# Changing an antibody Fv against a PemK/MazF toxin

## The starting design

The starting design is an antibody Fv modelled against a type II toxin-antitoxin system PemK/MazF family toxin from Bacteroidota.

Starting Fv: VH: EVKLHQSGAELVNPGASVKISCKAPGYTFTSGLIEWVKQRPGHGLEWIGEIVPALGLTNYNEKFKDKATFTADTSSNTAYMQLSSLTSDDSAVYYCAKRQGLYWGQGTTVTVSS VL: DIELTQSPSSMYASLGERVTITCKASQDVPYVANWFQQKPGKSPKTLIYHTDKLKDGVPSRFSGSGSGQDYSLIISSLEFEDMGIYYCLQESLGTNTFGGGTKLELK

Target: MALYQQGDIVAVLFPFTDISQSKKRPAIVISNDLVNQTGDYLLIQITSQVKTDHLSIAIDQSDFIGSPLPLRSFVRIHKIFLLNESLISNRVTSLKPVFLTSLTTQLQKLIS

Here is the predicted structure of the unmutated complex.
């Protein structure tokens, strides 16, 4: 049984620019159970930074199941990455299915 | 049932250091983070922090940042927590855990002599 | 840091009673609640993860719920084996924190 499911927002420990201590960063689980059952997850980056390259989708407060993230957040739709559950600290919140459908539609356009 | 195996009880002097080990089966050790938890009598449970064993990435509770140091050795499937500059407030049972508490070690009692 | 106020700190209940233990966060931030049971001399044991998901092997009389700042563990019909101390844990983008515990004793 997979620990996380599609639409979950998870906290990920990344080795970032800086030195000794990693910080938790949010990411969206976009993979379904075929992938998630392996313990690997396809994730997509969330940022609070506004970008002008038209590769961001805003996440509204109404898009969350549960509490929203504390800062206005954007999905970076080209920043897809694979991580094993060993780098995922915990689930934080999740997104409504209708938002996930919209997101996956946009992702398909990037590779079609 | 998967169990994490911790090192035995420690009786130590104030000001000294102690290193607690936590061993897991290899297929479990690199699968997920290892968390460390403190339990003093009458104080409940405190989260100390976590480590990614494969990469050595750490995330400490700020309260313990200068007290605890995590390391991991993937060749022996063992994680370690070192506690430094020990005081009586460090006397506690310490647990390691994996996958958000799905697996727990049996605990290691540390007693700092007064 | 997010503080968790767990209520009650202790209680007595009879076999077959419905028991509710609550955990209230100091801030309205995204997080999930996990619930643990600890028996004397034993390690904690996970009952509920991700707020409302029952760990495999845990009896179905246990359930979890909540959102925002308010979270609950419910035992639908108390059994003798349910005696012990219960803890909540919040997990967020910051530091994880435990509630203070609830000692559950049978009448």
């Amino acid at each position: 049984m997979a620990l996380y499911q599609q639409g979950d927002i998870v906290a990920v420990l990344f080795p970032f620019t800086d030195i000794s201590q990693s910080k938790k960063r949010p990411a969206i689980v976009i993979s379904n159970d075929l992938v998630n059952q392996t313990g690997d997850y396809l994730l997509i980056q969330i940022t609070s930074q506004v970008k002008t390259d038209h590769l961001s989708i805003a996440i509204d407060q109404s898009d969350f199941i549960g509490s929203p993230l504390p800062l206005r957040s954007f999905v970076r739709i080209h920043k897809i990455f694979l991580l094993n559950e060993s780098l995922i600290s915990n689930r934080v919140t999740s997104l409504k299915p209708v938002f996930l459908t919209s997101l996956t539609t946009q992702l398909q356009k990037l590779i079609s | 049932e998967v169990k994490l195996h911790q090192s035995g009880a420690e009786l130590v002097n104030p000001g000294a250091s102690v290193k607690i080990s936590c061993k897991a089966p290899g297929y479990t050790f690199t699968s997920g983070l290892i968390e460390w938890v403190k339990q003093r009598p009458g104080h409940g449970l405190e989260w100390i922090g976590e480590i990614v064993p494969a990469l050595g990435l750490t995330n400490y509770n700020e309260k313990f940042k200068d007290k605890a140091t995590f390391t991991a050795d993937t060749s022996s499937n063992t994680a370690y927590m070192q506690l430094s500059s020990l005081t009586s407030d460090d006397s506690a049972v310490y647990y390691c855990a994996k996958r958000q508490g799905l697996y727990w070690g049996q605990g290691t009692t540390v007693t700092v002599s007064s | 840091d997010i503080e968790l106020t767990q209520s009650p700190s202790s209680m007595y209940a009879s076999l077959g009673e419905r028991v509710t233990i609550t955990c209230k966060a100091s801030q309205d931030v995204p997080y999930v609640a996990n619930w643990f049971q600890q028996k004397p001399g034993k390690s904690p044991k996970t009952l509920i993860y991700h707020t409302d998901k029952l760990k495999d092997g845990v009896p179905s009389r246990f359930s979890g719920s909540g959102s925002g700042q308010d979270y609950s563990l419910i035992i639908s019909s108390l059994e003798f084996e349910d005696m012990g101390i219960y803890y909540c844990l919040q997990e967020s983008l910051g530091t994880n924190t435990f509630g203070g515990g609830t000692k559950l004793e049978l009448k």

Numbering runs sequentially along each chain rather than following an antibody scheme. Binder residues carry a VH or VL label, and unlabelled residues are the target's. Every structure, gain, loss and neutral result here is computed rather than measured.

VH CDR-H2 covers the target's hydrophobic L13, P15 and L87, while VH R99 forms a salt bridge with E85. VL CDR-L1 lies against the S67–P70 loop and the strand carrying R91 and V92. VL CDR-L3 hydrogen-bonds to K24 and sets VL L93 against A11, P26 and V92. Each step is compared with the parent sequence, the best design up to that point.

## Step 1: VH S31K, VH G32S, VL V29F, VL E91M

These changes improve predicted binding and are carried forward. VL M91 rests against N90 as the glutamate did, possibly sparing the cost of burying a charge. VH K31 loses the serine's hydrogen bond to E85, VH S32 and VL F29 only graze the target, and VH R99 gains a hydrogen bond to the M1 backbone. No single change can take the credit.

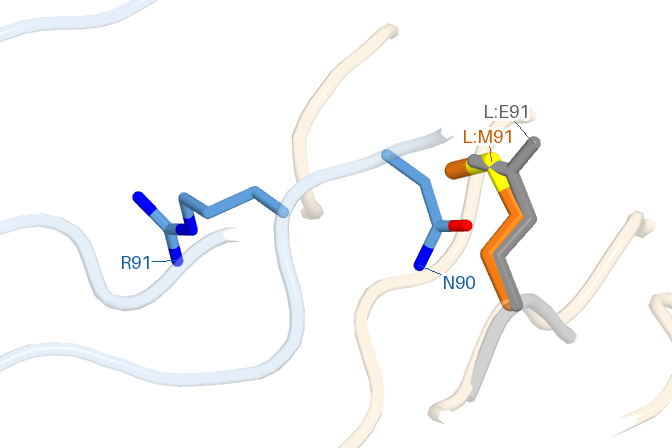
VL E91M is shown with the old side chain in gray, the new in orange, and target N90 and R91 in blue. Only one of the repeated predictions is pictured each time, with dashes for its possible hydrogen bonds; a bond that most other predictions lack is treated as absent in the text.

## Step 2: VH G56L, VL V32D, VL G94Q

This variant is predicted to perform on par with the parent sequence, which stays. VL D32 trades contact with V92 for a salt bridge to R91, while VL Q94 loses the glycine's backbone hydrogen bond to K24. VH L56 makes no lasting contact. The gain and losses may cancel.

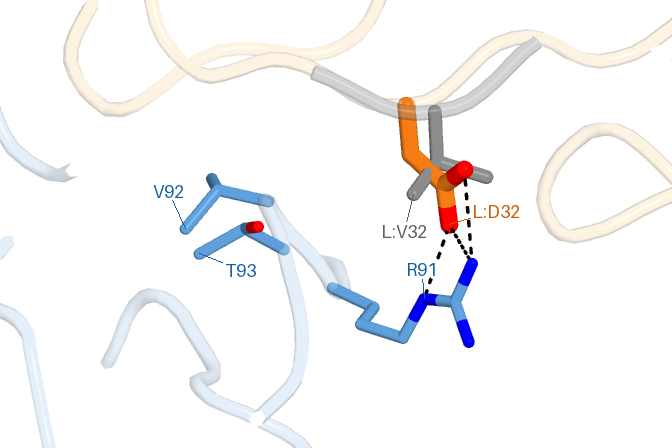
VL V32D is shown beside target R91, V92 and T93.

## Step 3: VH K31Y, VH L33F, VL N96F

These changes make predicted binding far weaker and are dropped. In the parent sequence, VH L33 lies against S89 and VL N96 hydrogen-bonds to K24. The variant cannot be placed reliably, so its contacts are unknown. A phenylalanine side chain cannot supply that hydrogen bond, which may be part of the cost.

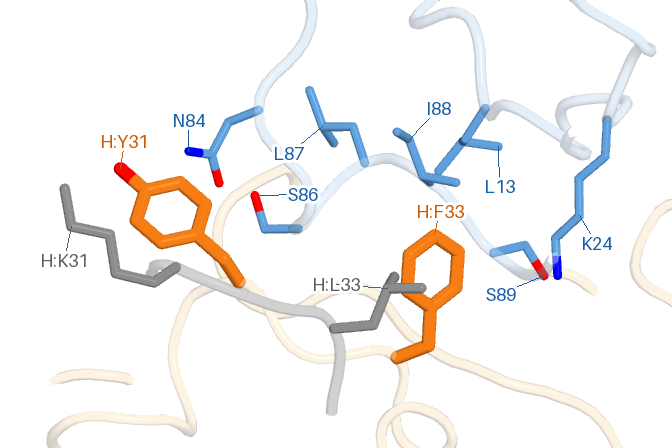
VH L33F and VH K31Y are shown with target L13, K24, N84 and S86–S89.

## Step 4: VL S92G, VL L93P

Introducing this pair is expected to lower binding sharply, so the parent sequence stands. Beforehand, the VL S92 backbone hydrogen-bonds to K24 and N90, and VL L93 meets A11, P26 and V92. No dependable bound structure emerges afterwards. Glycine loosens a backbone and proline restricts it, so together they may reshape CDR-L3.

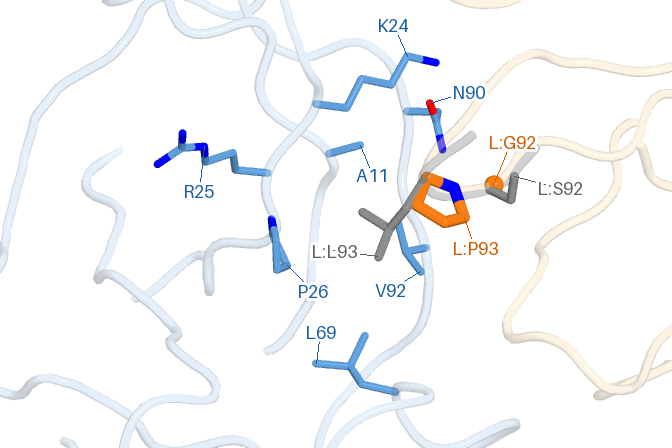
VL L93P and VL S92G are shown near target A11, K24, P26, N90 and V92.

## Step 5: VH L57I, VL V32D

Introduced into the binder, these changes give an improved predicted affinity, and both are kept. VH I57 contacts P15 as the leucine did. VL D32 again forms a salt bridge with R91, and VL H50 gains a backbone hydrogen bond to that residue. Unlike in step 2, VL G94 remains. Charge pairing is a plausible source of the gain, though the isoleucine may contribute.

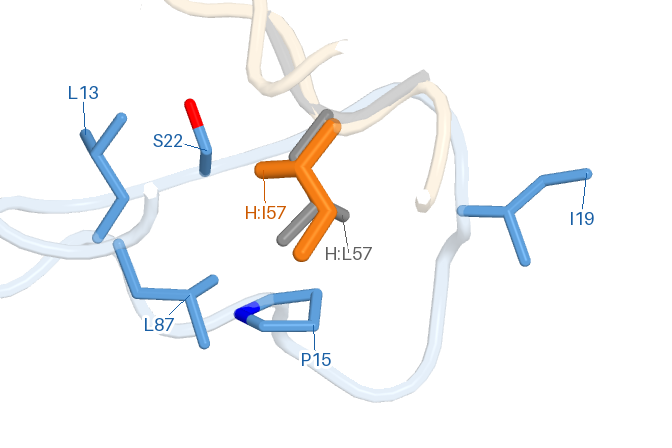
VH L57I is shown among target L13, P15, I19, S22 and L87.

## Step 6: VH G101F, VL Y31I, VL A33V

Tighter binding is computed for this set, which joins the parent sequence. VL I31 preserves the backbone-to-backbone hydrogen bond with V92, and neither VH F101 nor VL V33 steadily touches the target. The differences appear nearby: VL D28 hydrogen-bonds to S67 in place of VL G68, VL F29 meets P70, VH R99 settles against E85, and VL K53 no longer sits close to the like-charged R91. The benefit may therefore be indirect, through loop positioning.

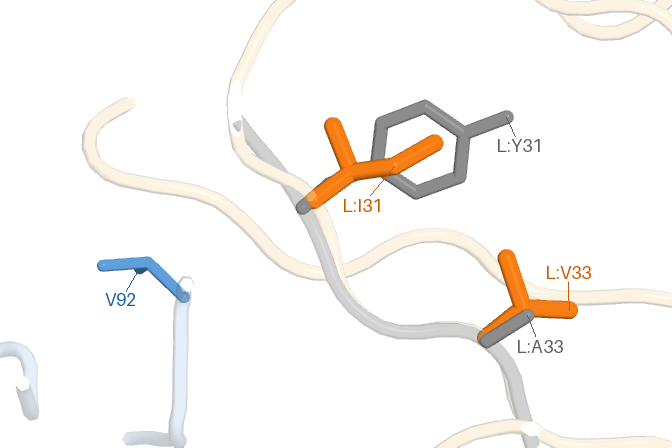
VL Y31I and VL A33V are shown with target V92.

## Step 7: VL D32Q, VL L93V

This variant is predicted to perform worse than the parent sequence and is set aside. VL Q32 hydrogen-bonds to R91 and the V92 backbone but gives up the salt bridge. The shorter VL V93 keeps P26 while losing A11, K24 and V92. Either the lost charge pair or the thinner packing could be responsible.

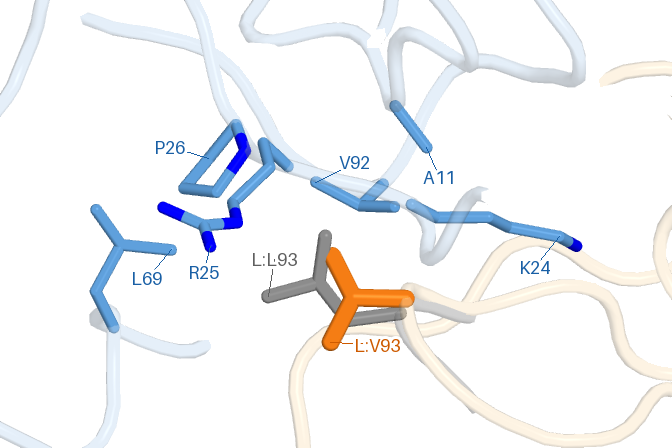
VL L93V is shown with target A11, K24, P26 and V92.

## Step 8: VH K31R, VH R99F, VH L102I, VL F29I

These changes weaken modelled binding and are not kept. VH R31 gains a salt bridge to E85, but VH F99 loses the arginine's bridge to that residue and its hydrogen bond to M1. VL I29 no longer reaches P70, and VH I102 still only brushes L3. The new bridge apparently does not make up for the losses.

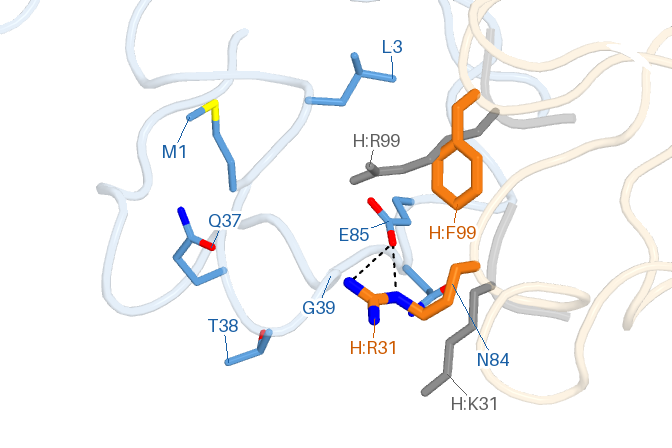
VH K31R and VH R99F are shown near target M1, L3, N84 and E85.

## Step 9: VH K31Y, VL D32W, VL H50Y

This combination makes predicted binding much weaker and is discarded. VL W32 lies against R91 and hydrogen-bonds to the V92 backbone, but the salt bridge disappears, as does the backbone bond between VL I31 and V92. VL Y50 loses the histidine's contact with L3 and its backbone bond to R91, while VH Y31 stays peripheral. The larger rings may shift VL along the target strand.

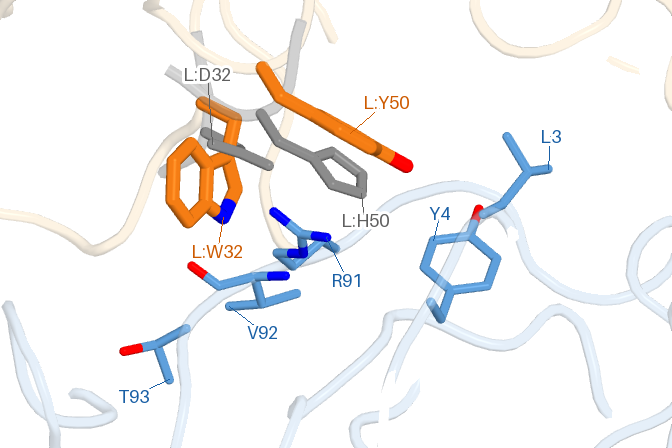
VL H50Y and VL D32W are shown with target L3, Y4 and R91–T93.

## Step 10: VH E50S, VL D32W, VL M91Q

Introducing these changes is expected to lower binding greatly, and none is retained. VH S50 loses the glutamate's contacts with L13 and S89, whereas VL Q91 still rests on N90. With VL W32, the R91 salt bridge and the VL I31 backbone bond vanish again. The repetition casts suspicion on tryptophan, although neither step tests it alone.

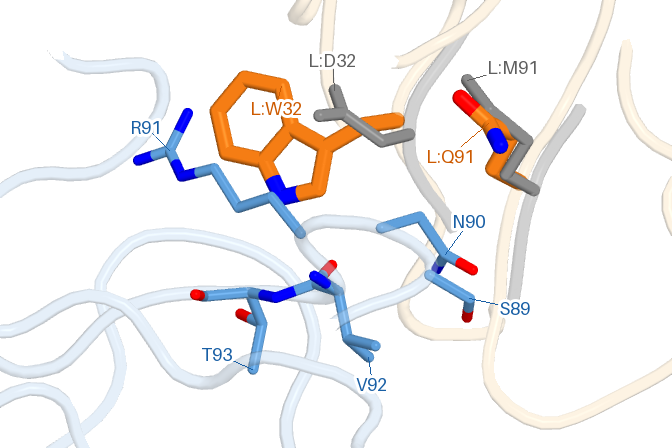
VL D32W and VL M91Q are shown along target S89–T93.

## Step 11: VH L33Y, VL G94R

In the binder, this pair gives a reduced predicted affinity, so the parent sequence stays. VH Y33 extends beyond S89 to touch L13 and S86–I88, hydrogen-bonding to the L13 and L87 backbones. However, VH V52 loses S86 and L87, and VL R94 loses the backbone bond to K24, as glutamine did in step 2. New contacts at one position need not improve the whole interface.

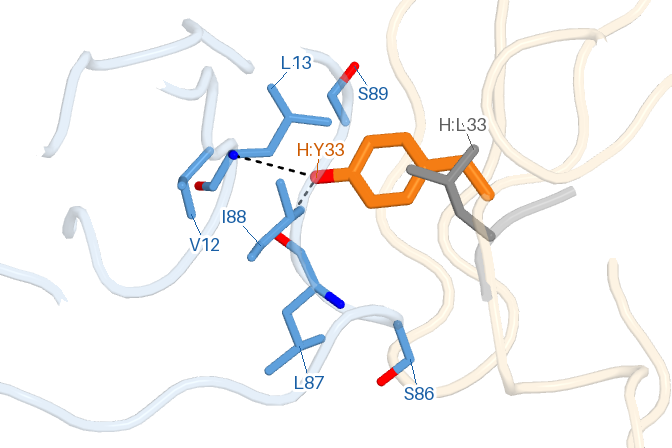
VH L33Y is shown beside target V12, L13 and S86–S89.

## Step 12: VL P30Y, VL I31L, VL N96E

Weaker binding is computed for these changes, which are dropped. VL Y30 gains a backbone bond to P68 but loses the proline's contacts with S67, V92 and T93. VL L31 keeps its backbone bond, and VL E96 forms a salt bridge with K24 and a hydrogen bond with S89. Meanwhile, VL D28 releases S67 and VL K53 returns toward R91. A disturbed CDR-L1 may outweigh the new bonds.

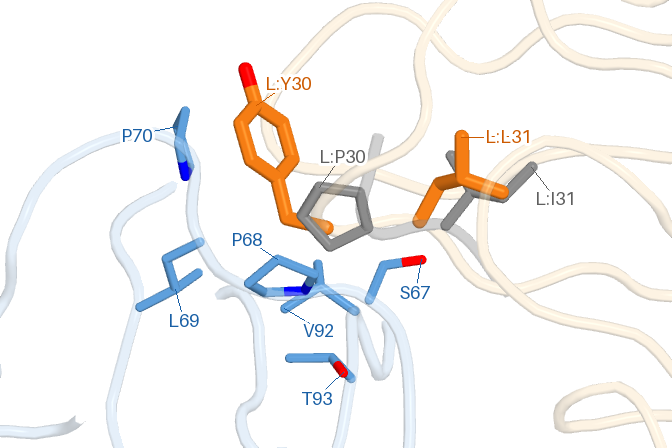
VL P30Y and VL I31L are shown with target S67–P70, V92 and T93.

## Step 13: VH R99I, VL D28A, VL F29V, VL D56G

This set greatly weakens predicted binding and is not carried forward. VH I99 keeps L3 but loses E85 and M1. VL A28 loses the hydrogen bond to S67, VL V29 falls short of P70, and the VL I31 backbone bond to V92 also goes. VL position 56 has no lasting contact before or after. Both chains seem to lose their footing together.

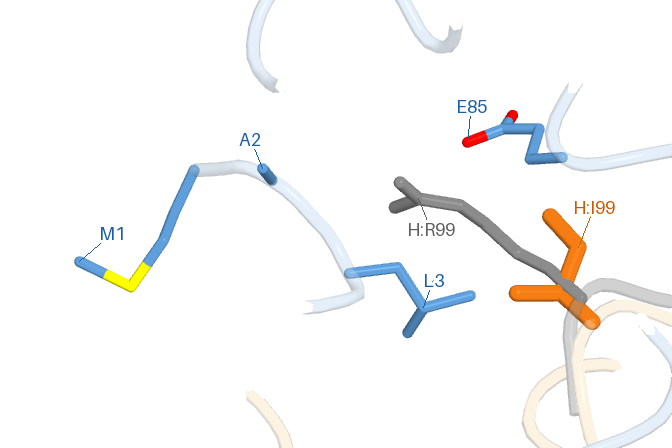
VH R99I is shown with target M1, A2, L3 and E85.

## Step 14: VH R99I, VL F29V

This variant is predicted to perform worse than the parent sequence, which is retained. VH I99 touches E85 and S86 without a salt bridge, and VL V29 again misses P70. The drop is smaller than in step 13, suggesting that VL D28A, VL D56G or both add harm there. The bond to S67 makes VL D28A the likelier cause.

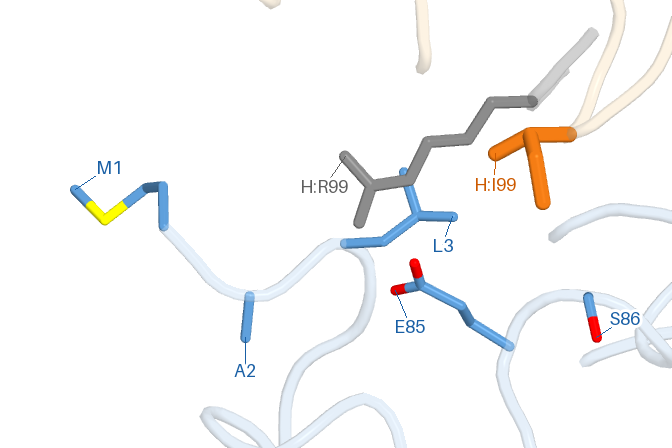
VH R99I is shown with target M1–L3, E85 and S86.

## Step 15: VH S32G, VL D32T

These changes make modelled binding weaker and are left out. VL T32 still touches R91 but cannot pair with its charge. VH G32, like the serine, only skims E85 and S86, though VH V52 loses contact with S86. The missing salt bridge is a reasonable explanation, but the VH change may share the cost.

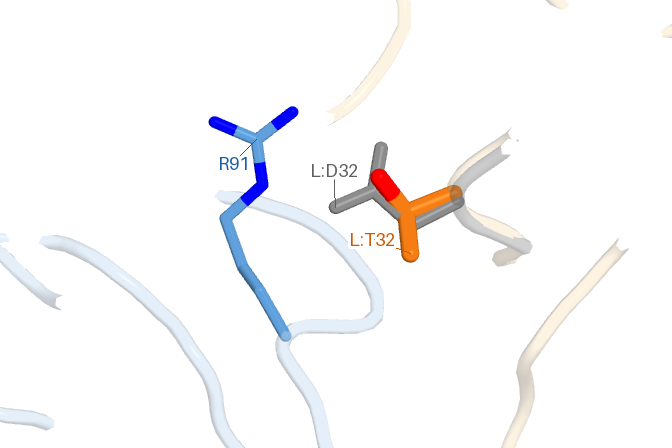
VL D32T is shown beside target R91.

## The resulting design

The best design comes from step 6 and is predicted to bind far better than the start, with a confidently modelled interface. It carries S31K, G32S, L57I and G101F in VH, and V29F, Y31I, V32D, A33V and E91M in VL.

Final Fv: VH: EVKLHQSGAELVNPGASVKISCKAPGYTFTKSLIEWVKQRPGHGLEWIGEIVPALGITNYNEKFKDKATFTADTSSNTAYMQLSSLTSDDSAVYYCAKRQFLYWGQGTTVTVSS VL: DIELTQSPSSMYASLGERVTITCKASQDFPIDVNWFQQKPGKSPKTLIYHTDKLKDGVPSRFSGSGSGQDYSLIISSLEFEDMGIYYCLQMSLGTNTFGGGTKLELK

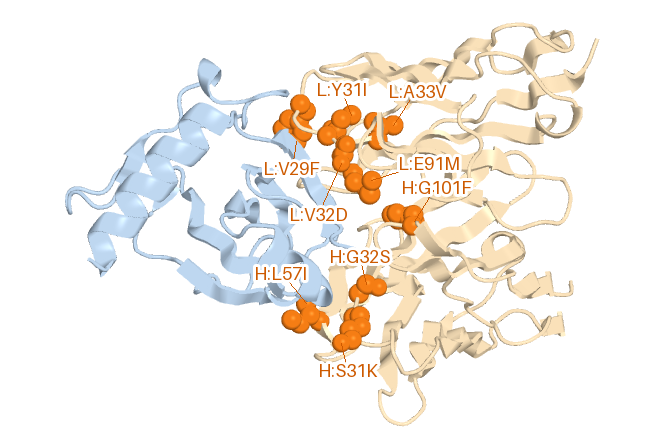
The whole final complex is shown with the target in pale blue, the binder in pale orange, and side chains that differ from the start as orange spheres.

## What this target wants from a binder

Because the changes come in groups, these preferences are inferences. The predictions favor complementary charges: arginine at VH 99 facing E85, and aspartate at VL 32 facing R91. Every variant that replaces either fares worse.

They also favor fitted hydrophobic side chains: VL F29 and VL P30 around P70, VL L93 against A11, P26 and V92, and VH V52 and VH L55 on L87. Polar partners complete the site, with VL D28 at S67, VH E50 at S89 and VL N96 at K24. The favored designs preserve backbone hydrogen bonds from VL 31 to V92 and from VL S92 and VL G94 to K24.

The predictions argue against hydrophobic replacements for VH R99, tryptophan at VL 32, aromatic rings at VH 33, long side chains at VL 94, and the glycine–proline pair at VL 92–93. Above all, they favor adding contacts only where the existing charge pairs and backbone bonds survive.